The target is bacterial translation initiation factor IF-1, a small protein that helps the ribosome begin protein synthesis.

Target sequence: MSKEELIEMRGKVDEVLPDSRYRVTLENGHQLVAYTGGKMRRHNIRVIAGDAVSLELSPYDLTKGRITFRHIAGRPPISPRR

Starting minibinder, 81 residues: SSPEEDEKAARAMYEYLKRYIEENGIPEGDLTEEDMRELMRKIREHRRIFRNLRDALKEDPEFFGTVMLMLLKKMKKRKQQ

Structure prediction before any mutation:
Amino acid sequence: MSKEELIEMRGKVDEVLPDSRYRVTLENGHQLVAYTGGKMRRHNIRVIAGDAVSLELSPYDLTKGRITFRHIAGRPPISPRR
Amino acid sequence: SSPEEDEKAARAMYEYLKRYIEENGIPEGDLTEEDMRELMRKIREHRRIFRNLRDALKEDPEFFGTVMLMLLKKMKKRKQQ
């Protein structure tokens, strides 16, 4: 069991916590605390409540997740009806 | 006490995973009982991973099932390249 066993999941941010932590509910309903990875911090990617995120879990510690990507699902579509 | 408890936990994990796969409509030919037994052997080789998964089953069985299924699929994919 190595880094190839990293488990990629998707979830939604419920709440922003102190120290760059986030409460996330996974697609299967499981809730955990996650934090942003170094790449996201270097690129100043902000995560707020309601954001859809991808994260990684390790079988060596299933209590924590590392957020690897923020999906731009809340971006308004370009609509000619307005 | 610990060996007996570990064996009981391993059986519970295997039985739950089997039902989880059946209930989620996964095609039988994709994941077999042999694949599940192989995964259990690998988990038993890593004491910390075994303990974490045992605890996950107790606390959140749906989450346990999801994690086990993903590990099983990753193991199978590596065998096929």

The site on IF-1 combines strand residues Ile7, Glu8, Met9, Leu26, His30 and Leu57 with loop residues Met1, Glu5, Leu6, Asn28 and Pro59 through Leu62. All structures and binding outcomes here are computed, and none has been measured. Each mutant makes swaps in the current lead, the best binder design so far.

We begin with histidine 46 to aspartate and asparagine 52 to arginine. His46 rests against target Met1, while Asn52 hydrogen-bonds to the backbone of target Pro59 and Tyr60. Is predicted binding diminished?

Result: Yes, greatly. The mutant has no reliable placement. Arginine may be too long to reproduce those bonds, though either swap could be responsible.

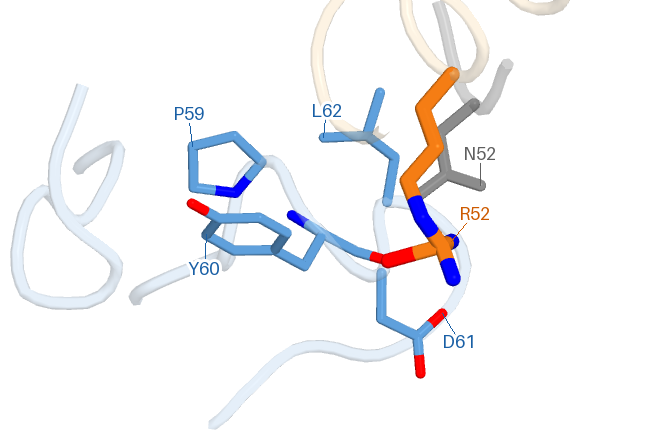
Asparagine 52 (gray) to arginine (orange), with target Pro59, Tyr60, Asp61 and Leu62 in blue. Throughout, dashed lines are the polar contacts of just the one model drawn; the discussion ignores those that don't recur across predictions.

Take aspartate 60 to threonine and lysine 74 to arginine. Asp60 hydrogen-bonds to target His30; Lys74 grazes target Glu4, Glu5 and Leu6. Is this mutant expected to bind worse?

Result: Yes, far worse. Arg74 bonds to target Leu6's backbone, but hydrogen bonds to target His30 and Asn28 disappear along with some packing, probably outweighing that gain.

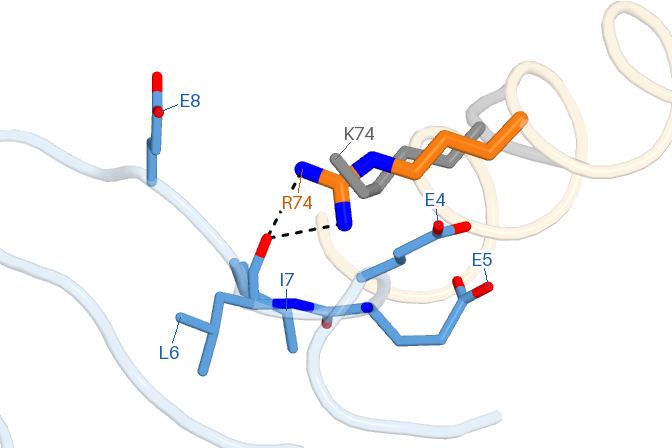
Lysine 74 to arginine, beside target Glu4 through Glu8.

Consider leucine 53 to glutamate and phenylalanine 63 to valine. Leu53 brushes target Leu62; Phe63, on helix 4, nestles among target Met9, Leu26, His30, Leu57 and Leu62. Does predicted binding strengthen or weaken?

Result: It weakens sharply, leaving no dependable pose. A smaller side chain and a nearby charge probably suit this greasy patch poorly.

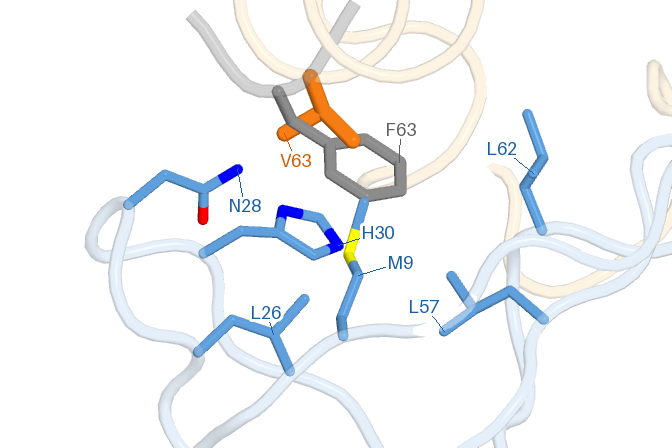
Phenylalanine 63 to valine, overlaid on the lead's pose near target Met9, His30 and Leu57.

Now try asparagine 52 to phenylalanine and phenylalanine 63 to serine, replacing the backbone-bonding amide and the ring in that patch. Is modelled binding diminished?

Result: Yes, severely. No convincing complex emerges, plausibly because phenylalanine cannot make the amide's bonds and serine cannot cover the patch.

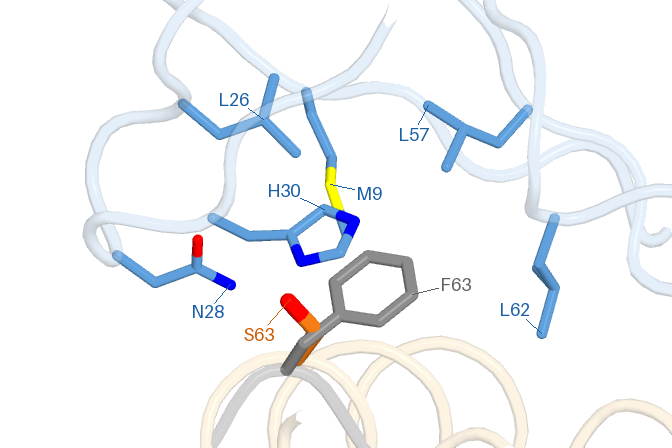
Phenylalanine 63 to serine, overlaid on the lead's pose near target Met9, Leu26 and Leu62.

Helix 3 takes arginine 48 to valine, isoleucine 49 to valine and asparagine 52 to tyrosine. Arg48 and Asn52 bond to target Tyr60's backbone; Ile49 touches target Met1, Pro59 and Tyr60. Should we expect worse binding?

Result: Yes, much worse. Placement becomes uncertain, perhaps through lost backbone bonds, but the swaps cannot be judged separately.

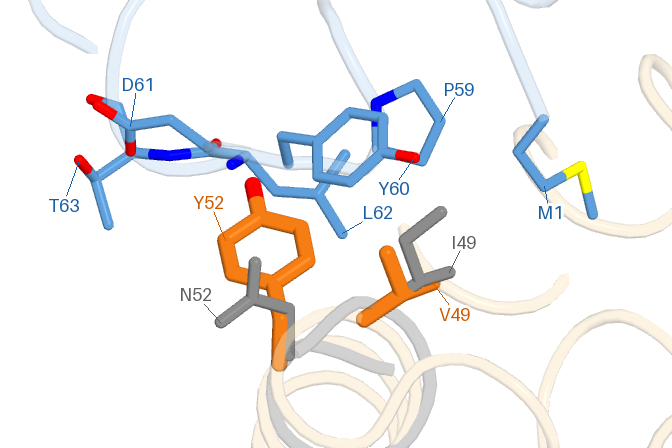
Asparagine 52 to tyrosine and isoleucine 49 to valine, overlaid on the lead's pose near target Met1, Pro59 and Tyr60.

Helix 4 takes leucine 71 to isoleucine and lysine 74 to methionine. Leu71 lies against target Glu5 and Ile7; Lys74 skims target Glu4 through Leu6. Is the pair predicted to strengthen or weaken binding?

Result: To weaken it greatly, with no trustworthy pose. Altered branching and the loss of a positive charge near glutamates may both contribute.

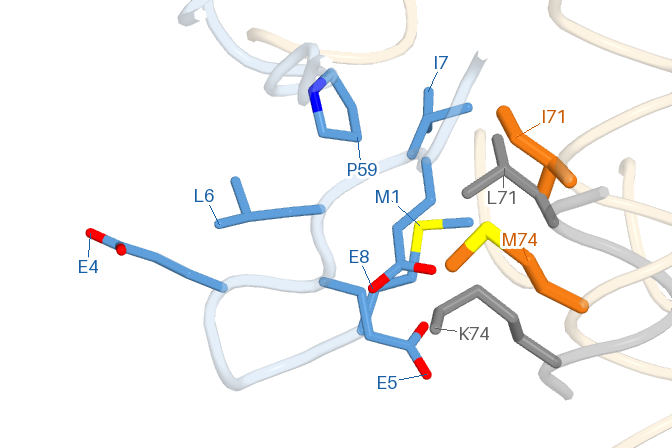
Leucine 71 to isoleucine and lysine 74 to methionine, near target Glu4, Glu5 and Ile7.

Next come isoleucine 49 to phenylalanine, alanine 56 to valine and glutamate 62 to methionine. Ile49 meets target Met1, Pro59 and Tyr60; Ala56 and Glu62 just reach target Leu62 and Asn28, respectively. Is predicted binding diminished?

Result: Yes, heavily. Crowding by the new ring is possible, but there is no reliable structure to show it.

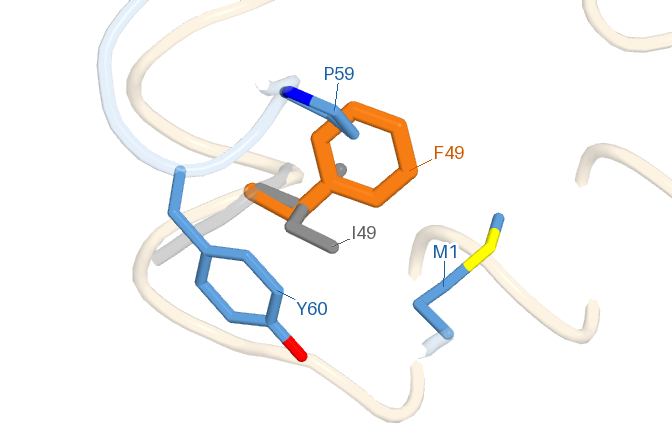
Isoleucine 49 to phenylalanine, overlaid on the lead's pose near target Met1, Pro59 and Tyr60.

Histidine 46 to aspartate returns, now with methionine 70 to arginine. His46, in a loop, touches target Met1; Met70 lies along target Ile7, Glu8 and Met9. Is this mutant expected to bind worse?

Result: No, better, and it becomes the current lead. Asp46 contacts and hydrogen-bonds to target Tyr60, while Arg70 stays against target Ile7 and bonds to Glu8's backbone. Either new bond may help, and suspicion for the first mutant now falls on Arg52.

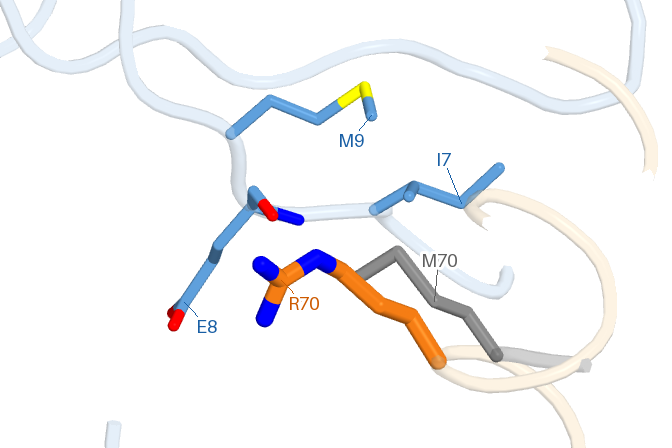
Methionine 70 to arginine, beside target Ile7, Glu8 and Met9.

From this lead, take aspartate 46 to asparagine and asparagine 52 to alanine. Both original residues hydrogen-bond to the target's Tyr60 loop. Does computed binding strengthen or weaken?

Result: It weakens greatly, and the pose is unresolved. Alanine's side chain cannot hydrogen-bond, a likely cost, though neutralizing Asp46 may also matter.

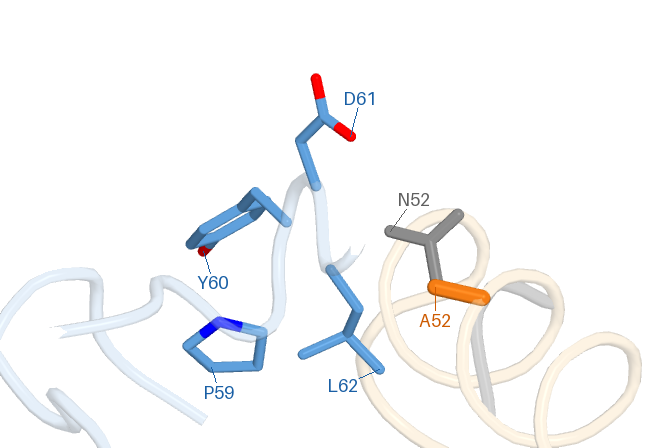
Asparagine 52 to alanine, beside target Pro59 through Leu62.

Consider isoleucine 26 to valine, threonine 66 to aspartate and lysine 73 to arginine. Only Thr66 steadily meets the target, touching its Met9 and hydrogen-bonding to its Asn28. Is predicted binding diminished?

Result: No, it is enhanced, and all three swaps carry forward. Asp66 keeps those contacts and also fits against target Asn28, a possible explanation since Val26 and Arg73 make no lasting contact.

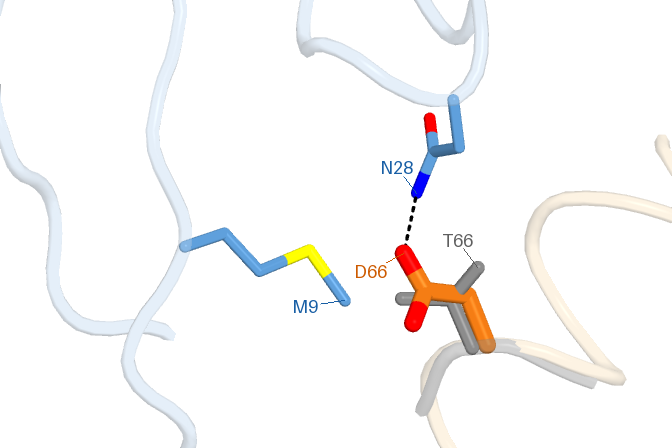
Threonine 66 to aspartate, beside target Met9 and Asn28.

Try phenylalanine 63 to leucine with valine 67 to methionine. Phe63 fills the hydrophobic patch; Val67 lightly touches target Ile7, Met9 and Leu62. Should we expect worse binding?

Result: Yes, far worse. Met67 settles against target Ile7, Met9 and Leu57, but Leu63 falls short of target Leu26 and Leu57. Extra bulk next door apparently cannot replace the ring.

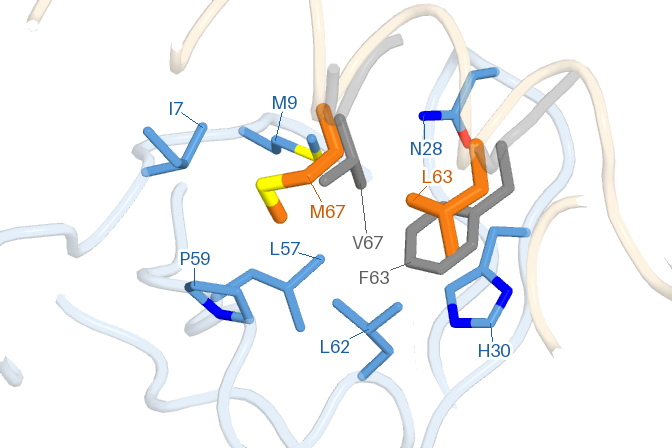
Phenylalanine 63 to leucine and valine 67 to methionine, near target Ile7, Met9, His30 and Leu57.

Now pair lysine 42 to glutamate with isoleucine 49 to valine. Lys42, on helix 2, has no steady partner; Ile49 leans on target Met1, Pro59 and Tyr60. Does predicted binding strengthen or weaken?

Result: It strengthens, making this the current lead. Val49 keeps the same partners and Glu42 only grazes target Met1, so the contacts leave the gain unexplained.

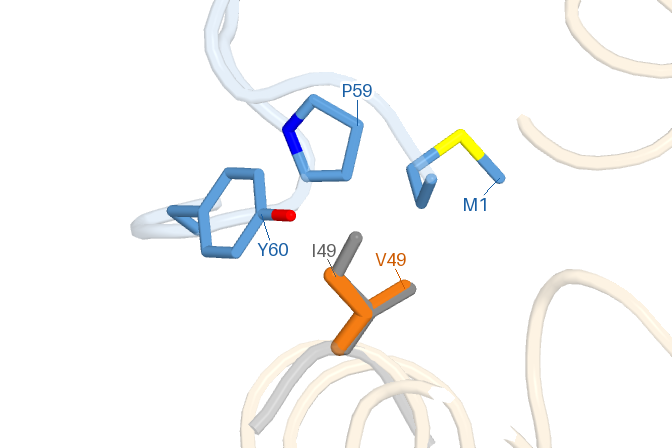
Isoleucine 49 to valine, beside target Met1, Pro59 and Tyr60.

Take arginine 48 to lysine and alanine 56 to leucine. Arg48 lies against target Tyr60 and bonds to its backbone; Ala56 brushes target Leu62. Is modelled binding diminished?

Result: Yes, greatly. Lys48 keeps the packing without the bond, and Leu56 adds no contact. That missing bond, or Phe63 and Asp66 parting from target Leu62 and Met9 respectively, may explain it.

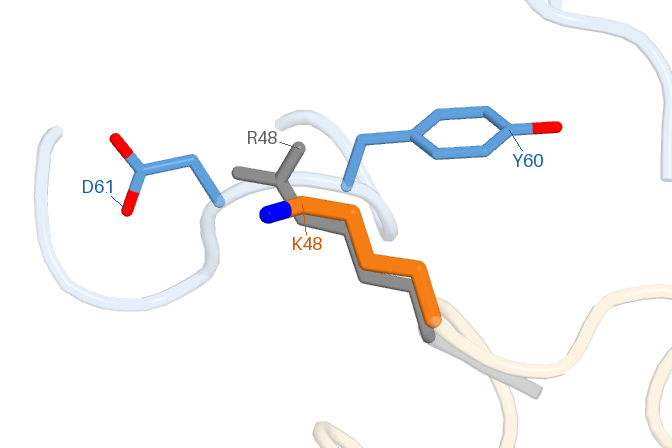
Arginine 48 to lysine, beside target Tyr60 and Asp61.

Combine asparagine 52 to lysine, aspartate 66 to methionine and arginine 70 to tyrosine. The originals hydrogen-bond to the target's Tyr60 loop, Asn28 and Glu8 backbone, respectively. Is this mutant expected to bind worse?

Result: Yes, much worse, with no settled arrangement. Disturbing these polar links together is the likely cause.

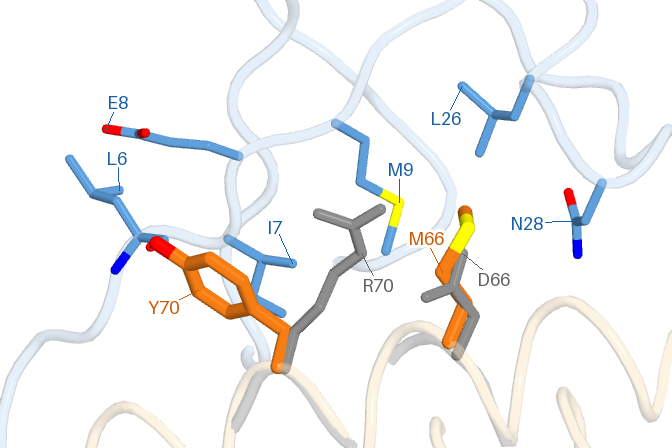
Arginine 70 to tyrosine and aspartate 66 to methionine, near target Ile7, Glu8, Met9 and Asn28.

Consider asparagine 24 to glutamine and aspartate 66 to threonine. Asn24 has no regular target contact; Asp66 sits against target Met9 and Asn28. Does computed binding strengthen or weaken?

Result: It weakens. Thr66 retains the hydrogen bond to target Asn28 but loses the packing there, supporting the inference that aspartate fits better.

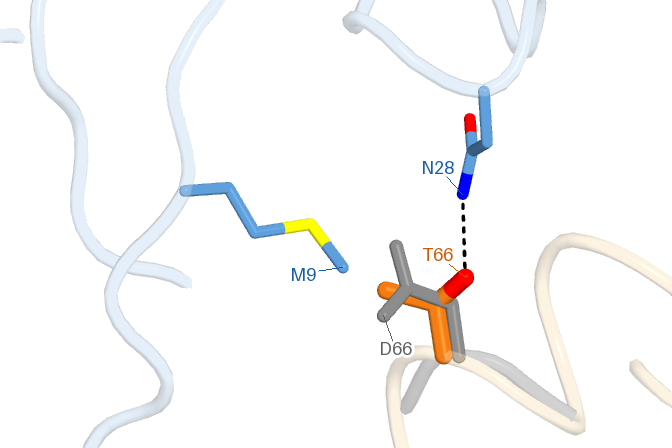
Aspartate 66 to threonine, beside target Met9 and Asn28.

Try arginine 48 to methionine and leucine 71 to tyrosine. Arg48 bonds to target Tyr60's backbone; Leu71 touches target Ile7. Is predicted binding diminished?

Result: Yes, sharply. Tyr71 reaches target Met1, Glu5, Ile7 and Pro59, even bonding to Glu5's backbone. Yet binder positions 48 and 74 lose their bonds to the target backbone, and Asp66 leaves target Met9, which may outweigh the additions.

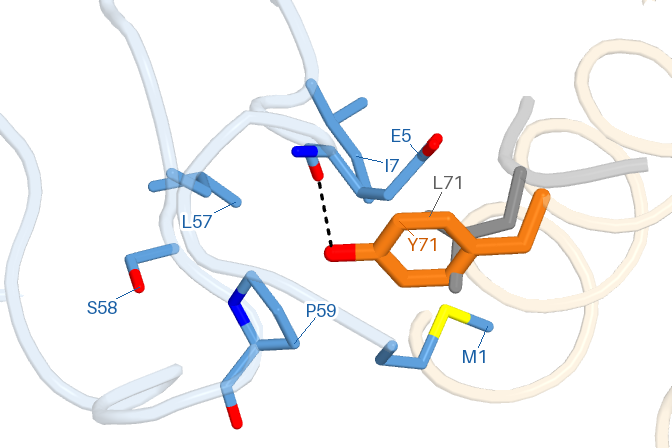
Leucine 71 to tyrosine, near target Met1, Glu5, Ile7 and Pro59.

Take serine 1 to glycine and arginine 70 to methionine. Ser1 has no consistent partner; Arg70 spans target Ile7 and Met9 and bonds to Glu8's backbone. Should we expect worse binding?

Result: Yes, worse. Met70 touches target Ile7 and Glu8 without that bond, and both it and Asp66 lose target Met9. Arginine's long stem and polar tip seem to suit this strand better.

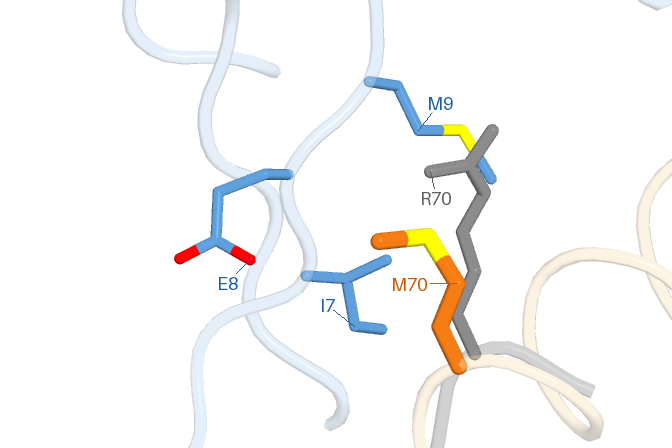
Arginine 70 to methionine, beside target Ile7, Glu8 and Met9.

The best design overall is therefore the lead carrying Val26, Glu42, Asp46, Val49, Asp66, Arg70 and Arg73. It has a confidently modelled interface and is predicted to bind far better than the start.

Final sequence: SSPEEDEKAARAMYEYLKRYIEENGVPEGDLTEEDMRELMREIREDRRVFRNLRDALKEDPEFFGDVMLRLLRKMKKRKQQ

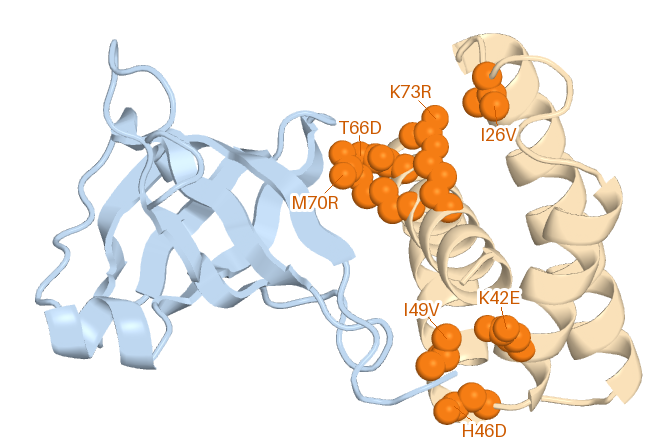
The final complex, with the target pale blue, the binder pale orange and the changed side chains as orange spheres.

So what does IF-1 want from a binder? The predictions favor phenylalanine at binder position 63, covering the patch around target Met9, Leu26 and Leu57, with Val67 and Leu71 continuing the hydrophobic surface. Polar binder residues border it: Asp60 bonds to target His30, Asp66 to target Asn28, and Arg70 and Lys74 to the backbone of target Glu8 and Leu6. At the target's Tyr60 loop, the predictions favor hydrogen bonds from binder Asp46, Arg48 and Asn52, alongside a compact valine at 49.

They disfavor mutants that shrink binder residue 63, replace Asn52 or Arg48, or trade established hydrogen bonds for extra bulk. Because the swaps always come in groups, each preference at a single position remains an inference.